The target is a flavin reductase family protein from Micromonosporaceae.

Target sequence: MTRAEGPATTDDFRLLLGHFPTGVVAVTAIHATRPVGLVVGSFFSISLRPPLIGFGINNTSTSWPLISAGRTFCVNVLAADQDHVSRALAATGPDKFTDLSWHASEAGSPVIDGSLAYLDCDLHASHNAGDHLLIIGLVRRFRHLRSAAPLVFFRRGYWSLSSTPDSTQST

Starting minibinder, 66 residues: GGGELSEADKAQAAIFKKNMRKELAAMRKYGESKADQLFILKVAYEQDEKMRPAVVELMKEVLAQQ

The predicted pose of the binder on its target:
């Protein structure tokens, strides 16, 4: 049955959503001559033909105008040992890449060294979704770089997966 | 009342202005001109109707720079 009102606070809703684990991606581009980027956990695949991916961006993001102005960007799938990358790119200000190691993709966007994979994308569409933008990227190129455990975001903290094969589980 | 921003919208606009001022300062630090800053603000202006008054305020601040 429908309740008379929604969640008690925005903080309660955020806490509830934190029980859904996500990966972590860094969305990167070059602005003028410098790297810019941000991180999200809301990355998902959409389509194989054409190859489309999506993610959510808070309307208050100040990095997204810089990334979207160039209309091309890279999505970097972060590894378990890259929580420092996520923390650096979650900050604001000019020095987010100072202590990060990266190289240029074929499209010129930053690929964060140590990432599991990257996807060079063109901005395909942007839709308003409440206090966020839903971004759709057209994947132009992609590459698997490293076999390692993924960075996981869960209960407002960073985790990794156990890589133990499930070959002994009875049921 | 139809056209007024909610308290939540006002709070988001304040956060946006604070953070965008930091980004604009970073752009200046790396040698980006008033024109470069205004272009990025135009991109932001087109993204969200609710943020447009905040973006206009920031544009006025950029135009007032030395």
């Amino acid at each position: 049955m429908t309740r008379a009102e929604g969640p008690a606070t925005t903080d309660d809703f955020r806490l509830l959503l934190g029980h859904f684990p996500t990966g972590v991606v860094a969305v990167t581009a070059i602005h003028a001559t410098r790297p810019v980027g941000l991180v999200v956990g809301s990355f998902f695949s959409i389509s194989l033909r054409p190859p489309l991916i999506g993610f959510g961006i808070n309307n208050t993001s100040t990095s997204w105008p810089l990334i979207s102005a160039g209309r091309t960007f890279c999505v970097n799938v972060l590894a378990a040992d890259q929580d420092h990358v996520s923390r650096a790119l979650a900050a604001t200000g000019p020095d987010k890449f100072t202590d990060l190691s990266w190289h240029a993709s074929e499209a010129g966007s930053p690929v964060i060294d140590g990432s599991l994979a990257y996807l060079d994308c063109d901005l395909h569409a942007s839709h308003n979704a409440g206090d966020h933008l839903l971004i759709i990227g057209l994947v132009r190129r992609f590459r698997h770089l490293r076999s390692a455990a993924p960075l996981v975001f869960f209960r407002r903290g960073y985790w990794s997966l156990s890589s133990t094969p499930d070959s002994t589980q009875s049921t | 009342g139809g056209g007024e921003l909610s308290e939540a919208d006002k709070a988001q606009a304040a956060i946006f202005k604070k953070n965008m001022r930091k980004e604009l300062a970073a752009m200046r630090k790396y040698g980006e001109s008033k024109a470069d800053q205004l272009f990025i603000l135009k991109v932001a202006y087109e993204q969200d109707e609710k943020m447009r008054p905040a973006v206009v305020e920031l544009m006025k601040e950029v135009l007032a720079q030395q």

The target site centers on a polar loop, N59 to T62, and a helix carrying W64, P65, L66, S68 and A69. Around them lie H31 and R34, a loop containing G93 and P94, and L133 on a strand.

Every structure and every change in binding here is computed rather than measured. Each mutant is compared with the baseline, the best design so far.

## E23F

Is the predicted effect of E23F on affinity positive, negative, or null?

Result: Strongly negative. In the binder's first helix, E23 forms a salt bridge with target R34 and rests against target L66. Phenylalanine cannot pair with that charge, which may explain why the mutant has no reliably modelled placement.

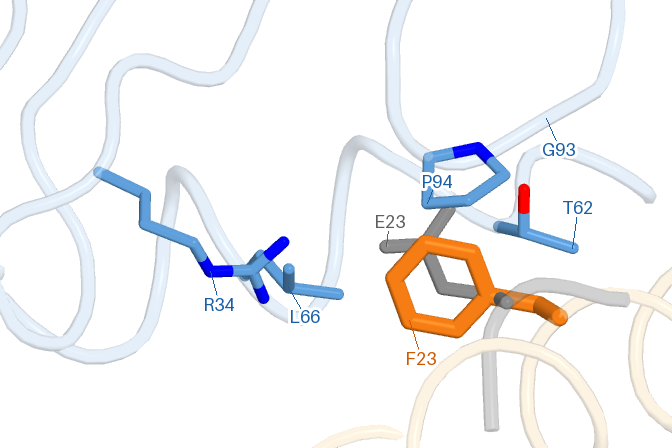
E23F near target R34, T62 and L66, with the old side chain gray, the new one orange and target residues blue. Only one of the repeated predictions is pictured each time, with dashes for its possible hydrogen bonds; a bond that most other predictions lack is treated as absent in the text.

## I40A

Should I40A be considered a predicted gain-of-binding mutant?

Result: No, it is predicted to lose much of its binding. I40, in the binder's second helix, sits against target H31 and L66. Alanine only grazes target P65 and L66, probably leaving a gap that a new contact between binder E23 and target T62 cannot offset.

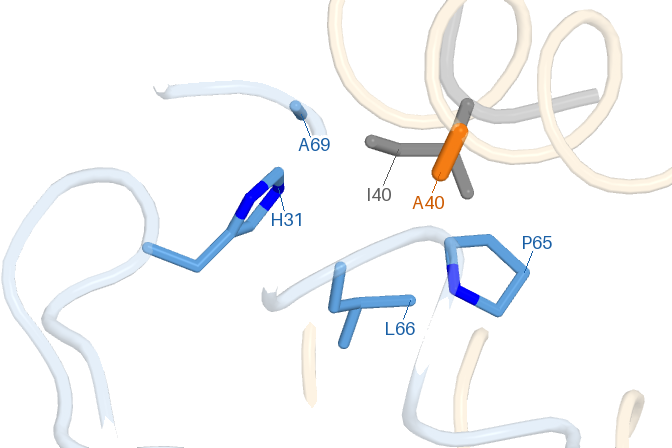
I40A with target H31, P65, L66 and A69.

## M20Y

Can M20Y be regarded as beneficial for engaging the target?

Result: No, it is predicted to be detrimental. Tyrosine keeps this first-helix position's contact with target T62 and adds a hydrogen bond to the backbone of target S61. However, binder Q12, F16 and A44 lose contact with target T60, T62 and P65, respectively, suggesting that the ring disturbs the surrounding fit.

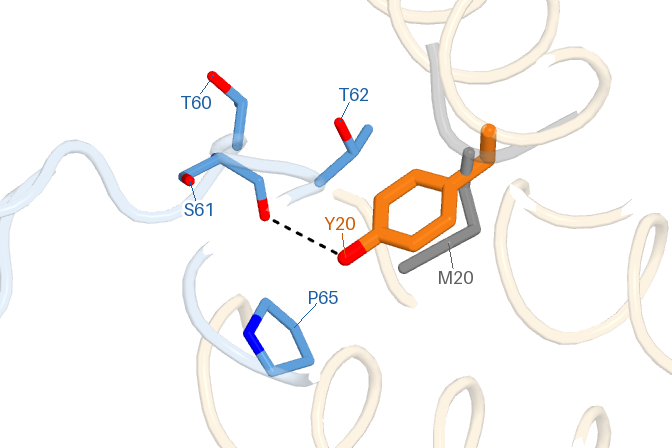
M20Y with target T60, S61, T62 and P65.

## A26I

If we swap in A26I, does the binder hold onto the target any differently?

Result: Yes, it is predicted to hold on better. Alanine, in the first helix, touches target P94, while isoleucine also reaches target G93. The larger nonpolar side chain probably covers this loop more fully. A26I joins the baseline.

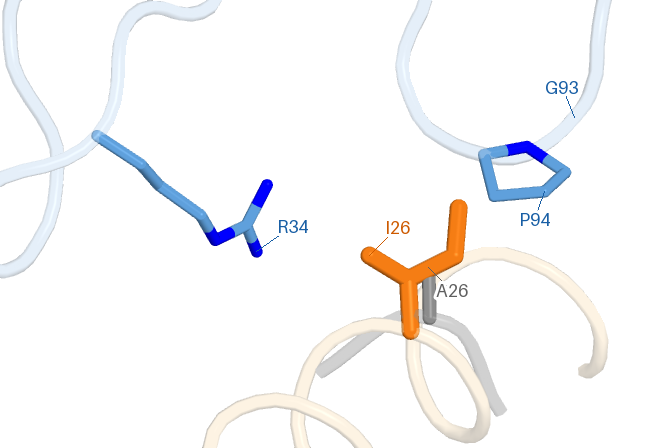
A26I with target R34, G93 and P94.

## I40V

Would I40V help or hurt the interaction?

Result: It hurts predicted binding. Valine, a carbon smaller, touches target P65 and L66 but no longer reaches target H31. Binder V43 also loses target P65, although binder F39 picks up target A69. Together with I40A, this suggests that isoleucine's full reach matters.

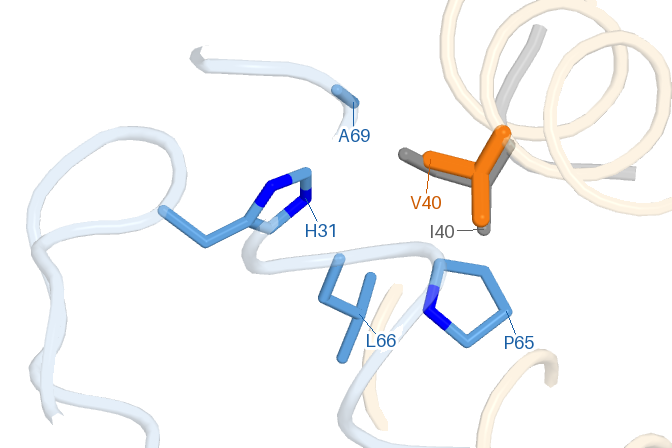
I40V with target H31, P65, L66 and A69.

## E32I

Is the computed effect of E32I on affinity positive, negative, or null?

Result: Negative, by a wide margin. In the baseline, E32 reaches from a binder loop to hydrogen-bond with target H31 and form a salt bridge with target R34. Isoleucine can do neither and touches only target A32. Binder Q47 also loses its hydrogen bond to target S68.

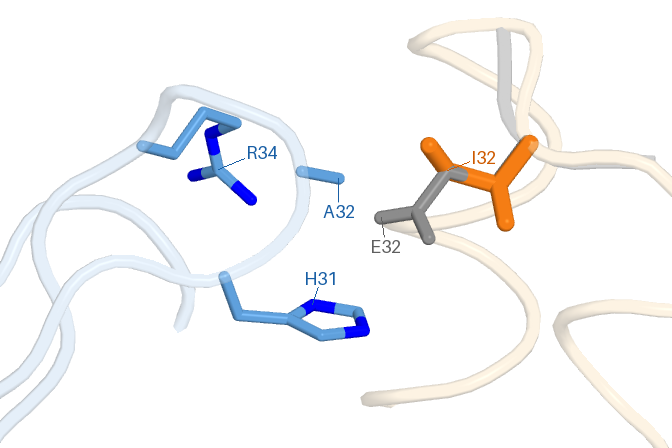
E32I with target H31, A32 and R34.

## Q47L

Does Q47L count as a gain-of-binding mutant?

Result: Yes, it gains predicted binding. This second-helix position trades a hydrogen bond to target S68 for contact with target W64, P65 and L133, a hydrophobic patch that plausibly suits leucine better. Binder Q12 gains a hydrogen bond to target N59, while binder D48 loses its packing there. Q47L is carried forward alongside A26I.

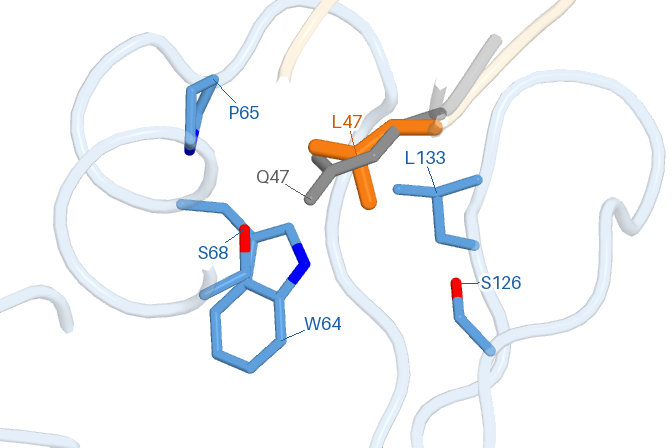
Q47L with target W64, P65, S68 and L133.

## F16Y

Is F16Y beneficial for engaging the target?

Result: No, it is computed to be detrimental. Either ring lies against target T60 and T62 from the first helix, so the local contacts do not explain the loss. The cause may be indirect: binder Q12 loses its hydrogen bonds to target N58 and N59, though binder D48 regains packing against the latter.

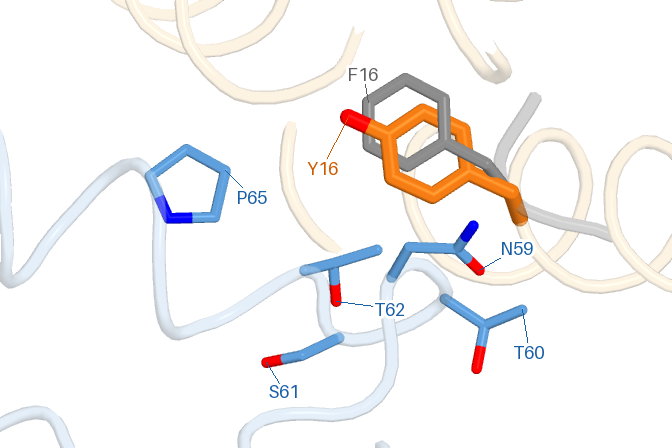
F16Y with target N59, T60 and T62.

## Y30F

With Y30F swapped in, does the binder's hold change?

Result: Not really; the predicted hold is about the same. Both rings lean on target R34 from the first helix, so the hydroxyl appears dispensable. The baseline keeps Y30.

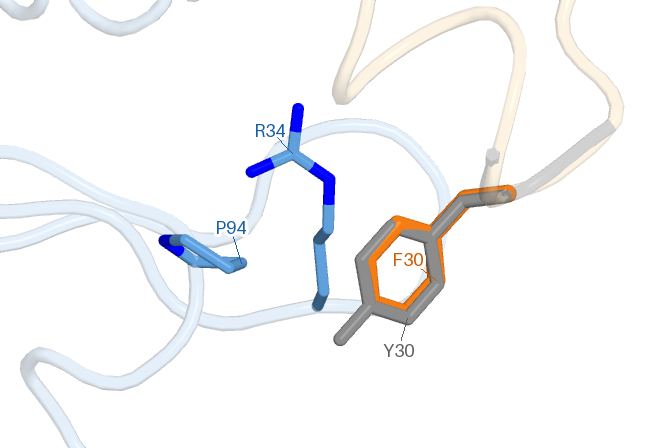
Y30F with target R34 and P94.

## I15A

Would I15A help or hurt the interaction with the target?

Result: It is predicted to hurt badly. I15, in the binder's first helix, touches target T60, whereas alanine makes no lasting contact. Binder Q12 also loses its hydrogen bonds to target N58 and N59, so isoleucine may help seat this part of the helix.

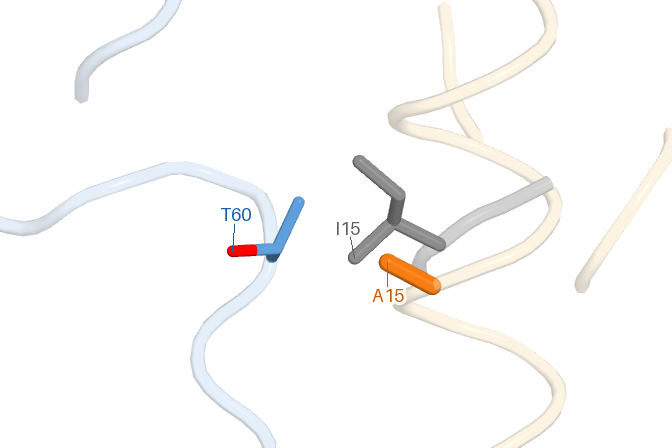
I15A with target T60.

## F16E

Does F16E have a positive, negative, or null effect on predicted affinity?

Result: A large negative one. The ring that covers target T60 and T62 is gone, and no dependable bound arrangement emerges. A charged group is probably costly to bury there.

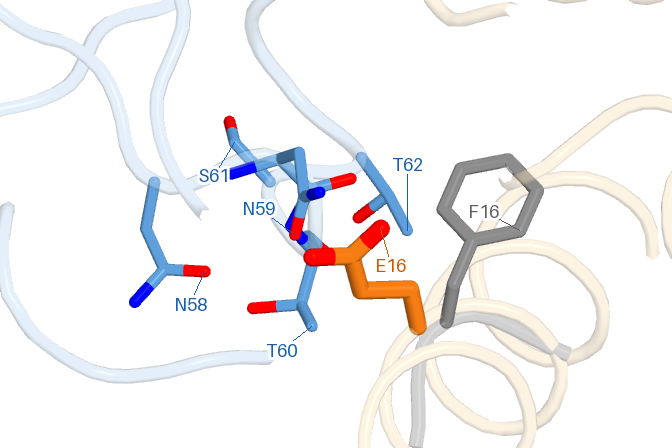
F16E laid onto the baseline's pose, with target N58, N59, T60, S61 and T62.

## Y30R

Should Y30R be considered a gain-of-binding mutant?

Result: No, the edit is about neutral for predicted binding. Arginine still lies against target R34, despite bringing like charges together, and binder E32 gains contact with target A32. The position seems tolerant, and Y30 stays in the baseline.

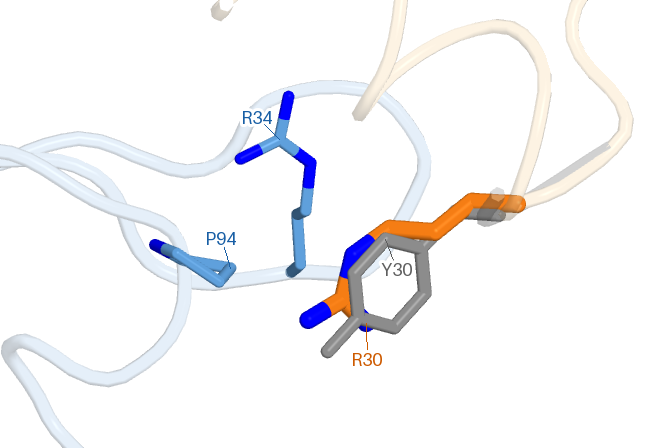
Y30R with target R34 and P94.

## L47W

Can L47W be regarded as beneficial for target engagement?

Result: No, it is predicted to be highly detrimental. Tryptophan leaves target W64, P65 and L133 for target L123, S126 and S68, hydrogen-bonding to the last. Binder Q12 loses its hydrogen bonds to target N58 and N59, and binder M51 loses contact with target N59. The ring is probably too bulky for the patch leucine occupies.

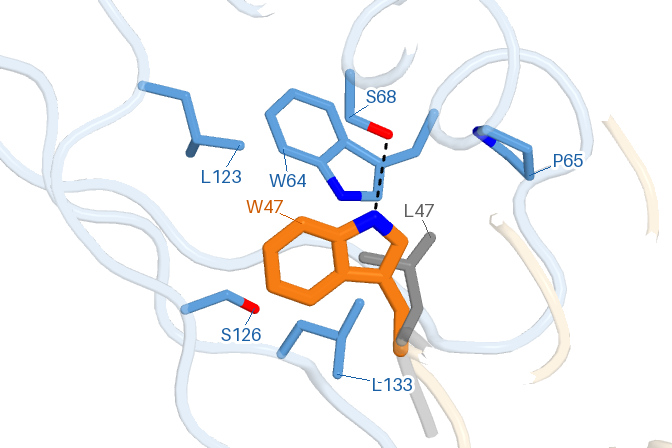
L47W with target W64, P65, S68, L123, S126 and L133.

## E32S

If we swap in E32S, does the binder grip the target any differently?

Result: Yes, its modelled grip is far weaker. Serine makes no persistent contact, giving up glutamate's links to target H31 and R34, and binder Q12 loses its hydrogen bond to target N58. With both isoleucine and serine falling short, glutamate's length and charge look important.

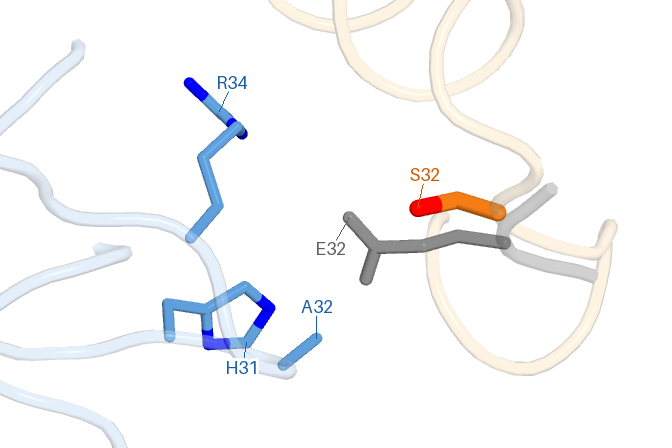
E32S with target H31, A32 and R34.

## D48M

Would D48M help or hurt predicted binding?

Result: Neither, really. In a binder loop, D48 hydrogen-bonds to target N59 and touches target L133. Methionine drops that bond and spreads over target N59, W64, P65 and L133, while binder L47 loses its own contacts with that hydrophobic patch. Binder Q12 gains a backbone hydrogen bond and packing with target D131, and binder F16 reaches target S61. Gains and losses apparently cancel, and the baseline keeps D48.

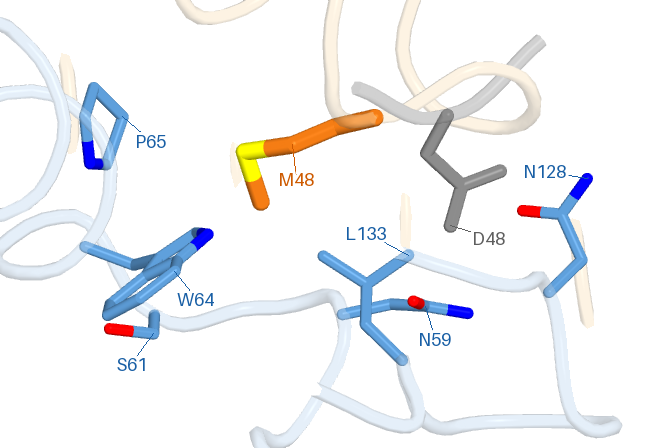
D48M with target N59, W64, P65 and L133.

## E23W

Is the expected effect of E23W on affinity positive, negative, or null?

Result: Sharply negative. Tryptophan keeps contact with target T62 and L66, adds target V36, G93 and P94, and hydrogen-bonds to target T62. Yet the salt bridge to target R34 disappears, binder I26 loses target G93, and binder Q12 loses its hydrogen bonds to target N58 and N59. As with E23F, a ring seems a poor substitute for the charge pair.

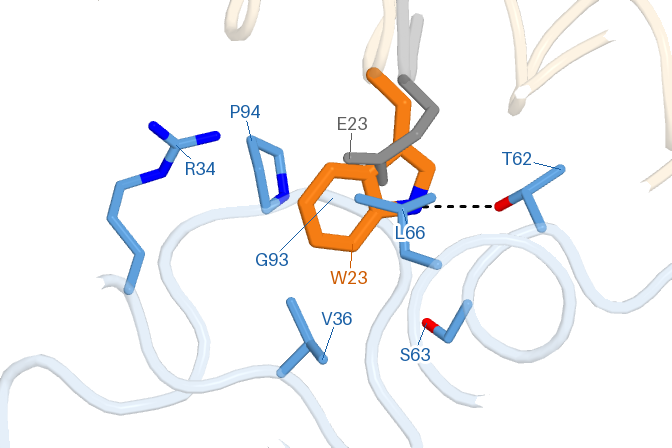
E23W with target R34, V36, T62, L66, G93 and P94.

## What this target wants

The best design carries A26I and Q47L. Its interface is confidently modelled, and its predicted binding is far better than the starting design's.

Final sequence: GGGELSEADKAQAAIFKKNMRKELAIMRKYGESKADQLFILKVAYELDEKMRPAVVELMKEVLAQQ

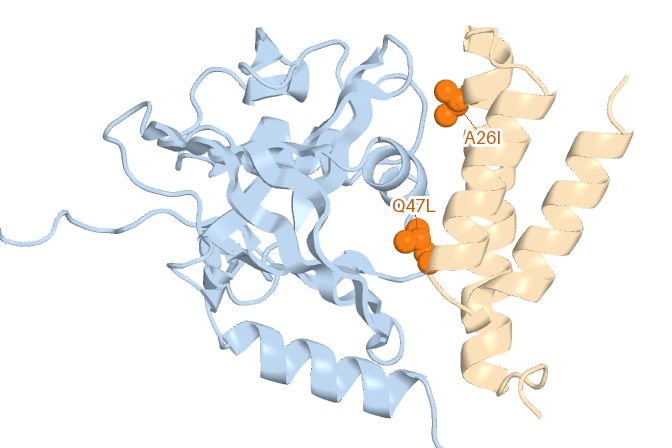
The whole final complex, with the target pale blue, the binder pale orange and the side chains changed by A26I and Q47L as orange spheres.

The predictions favor glutamates at binder positions 23 and 32, both paired with target R34, with the latter also hydrogen-bonded to target H31. They also favor well-sized nonpolar side chains: binder I26 over target G93 and P94, binder I40 against target H31 and L66, and binder L47 on target W64, P65 and L133.

Along target T60 and T62, binder I15, F16 and M20 fare better than each replacement tried. Binder Q12's hydrogen bonds to target N58 and N59 vanish in several poorer mutants and look worth preserving, though no edit tests Q12 directly. Binder positions 30 and 48 tolerate the edits tried.

The predictions argue against removing either salt bridge, shrinking binder I15 or I40, making position 16 more polar, or putting bulky rings at 20, 23 or 47. Extra contact seems to pay only when the neighboring interactions largely survive.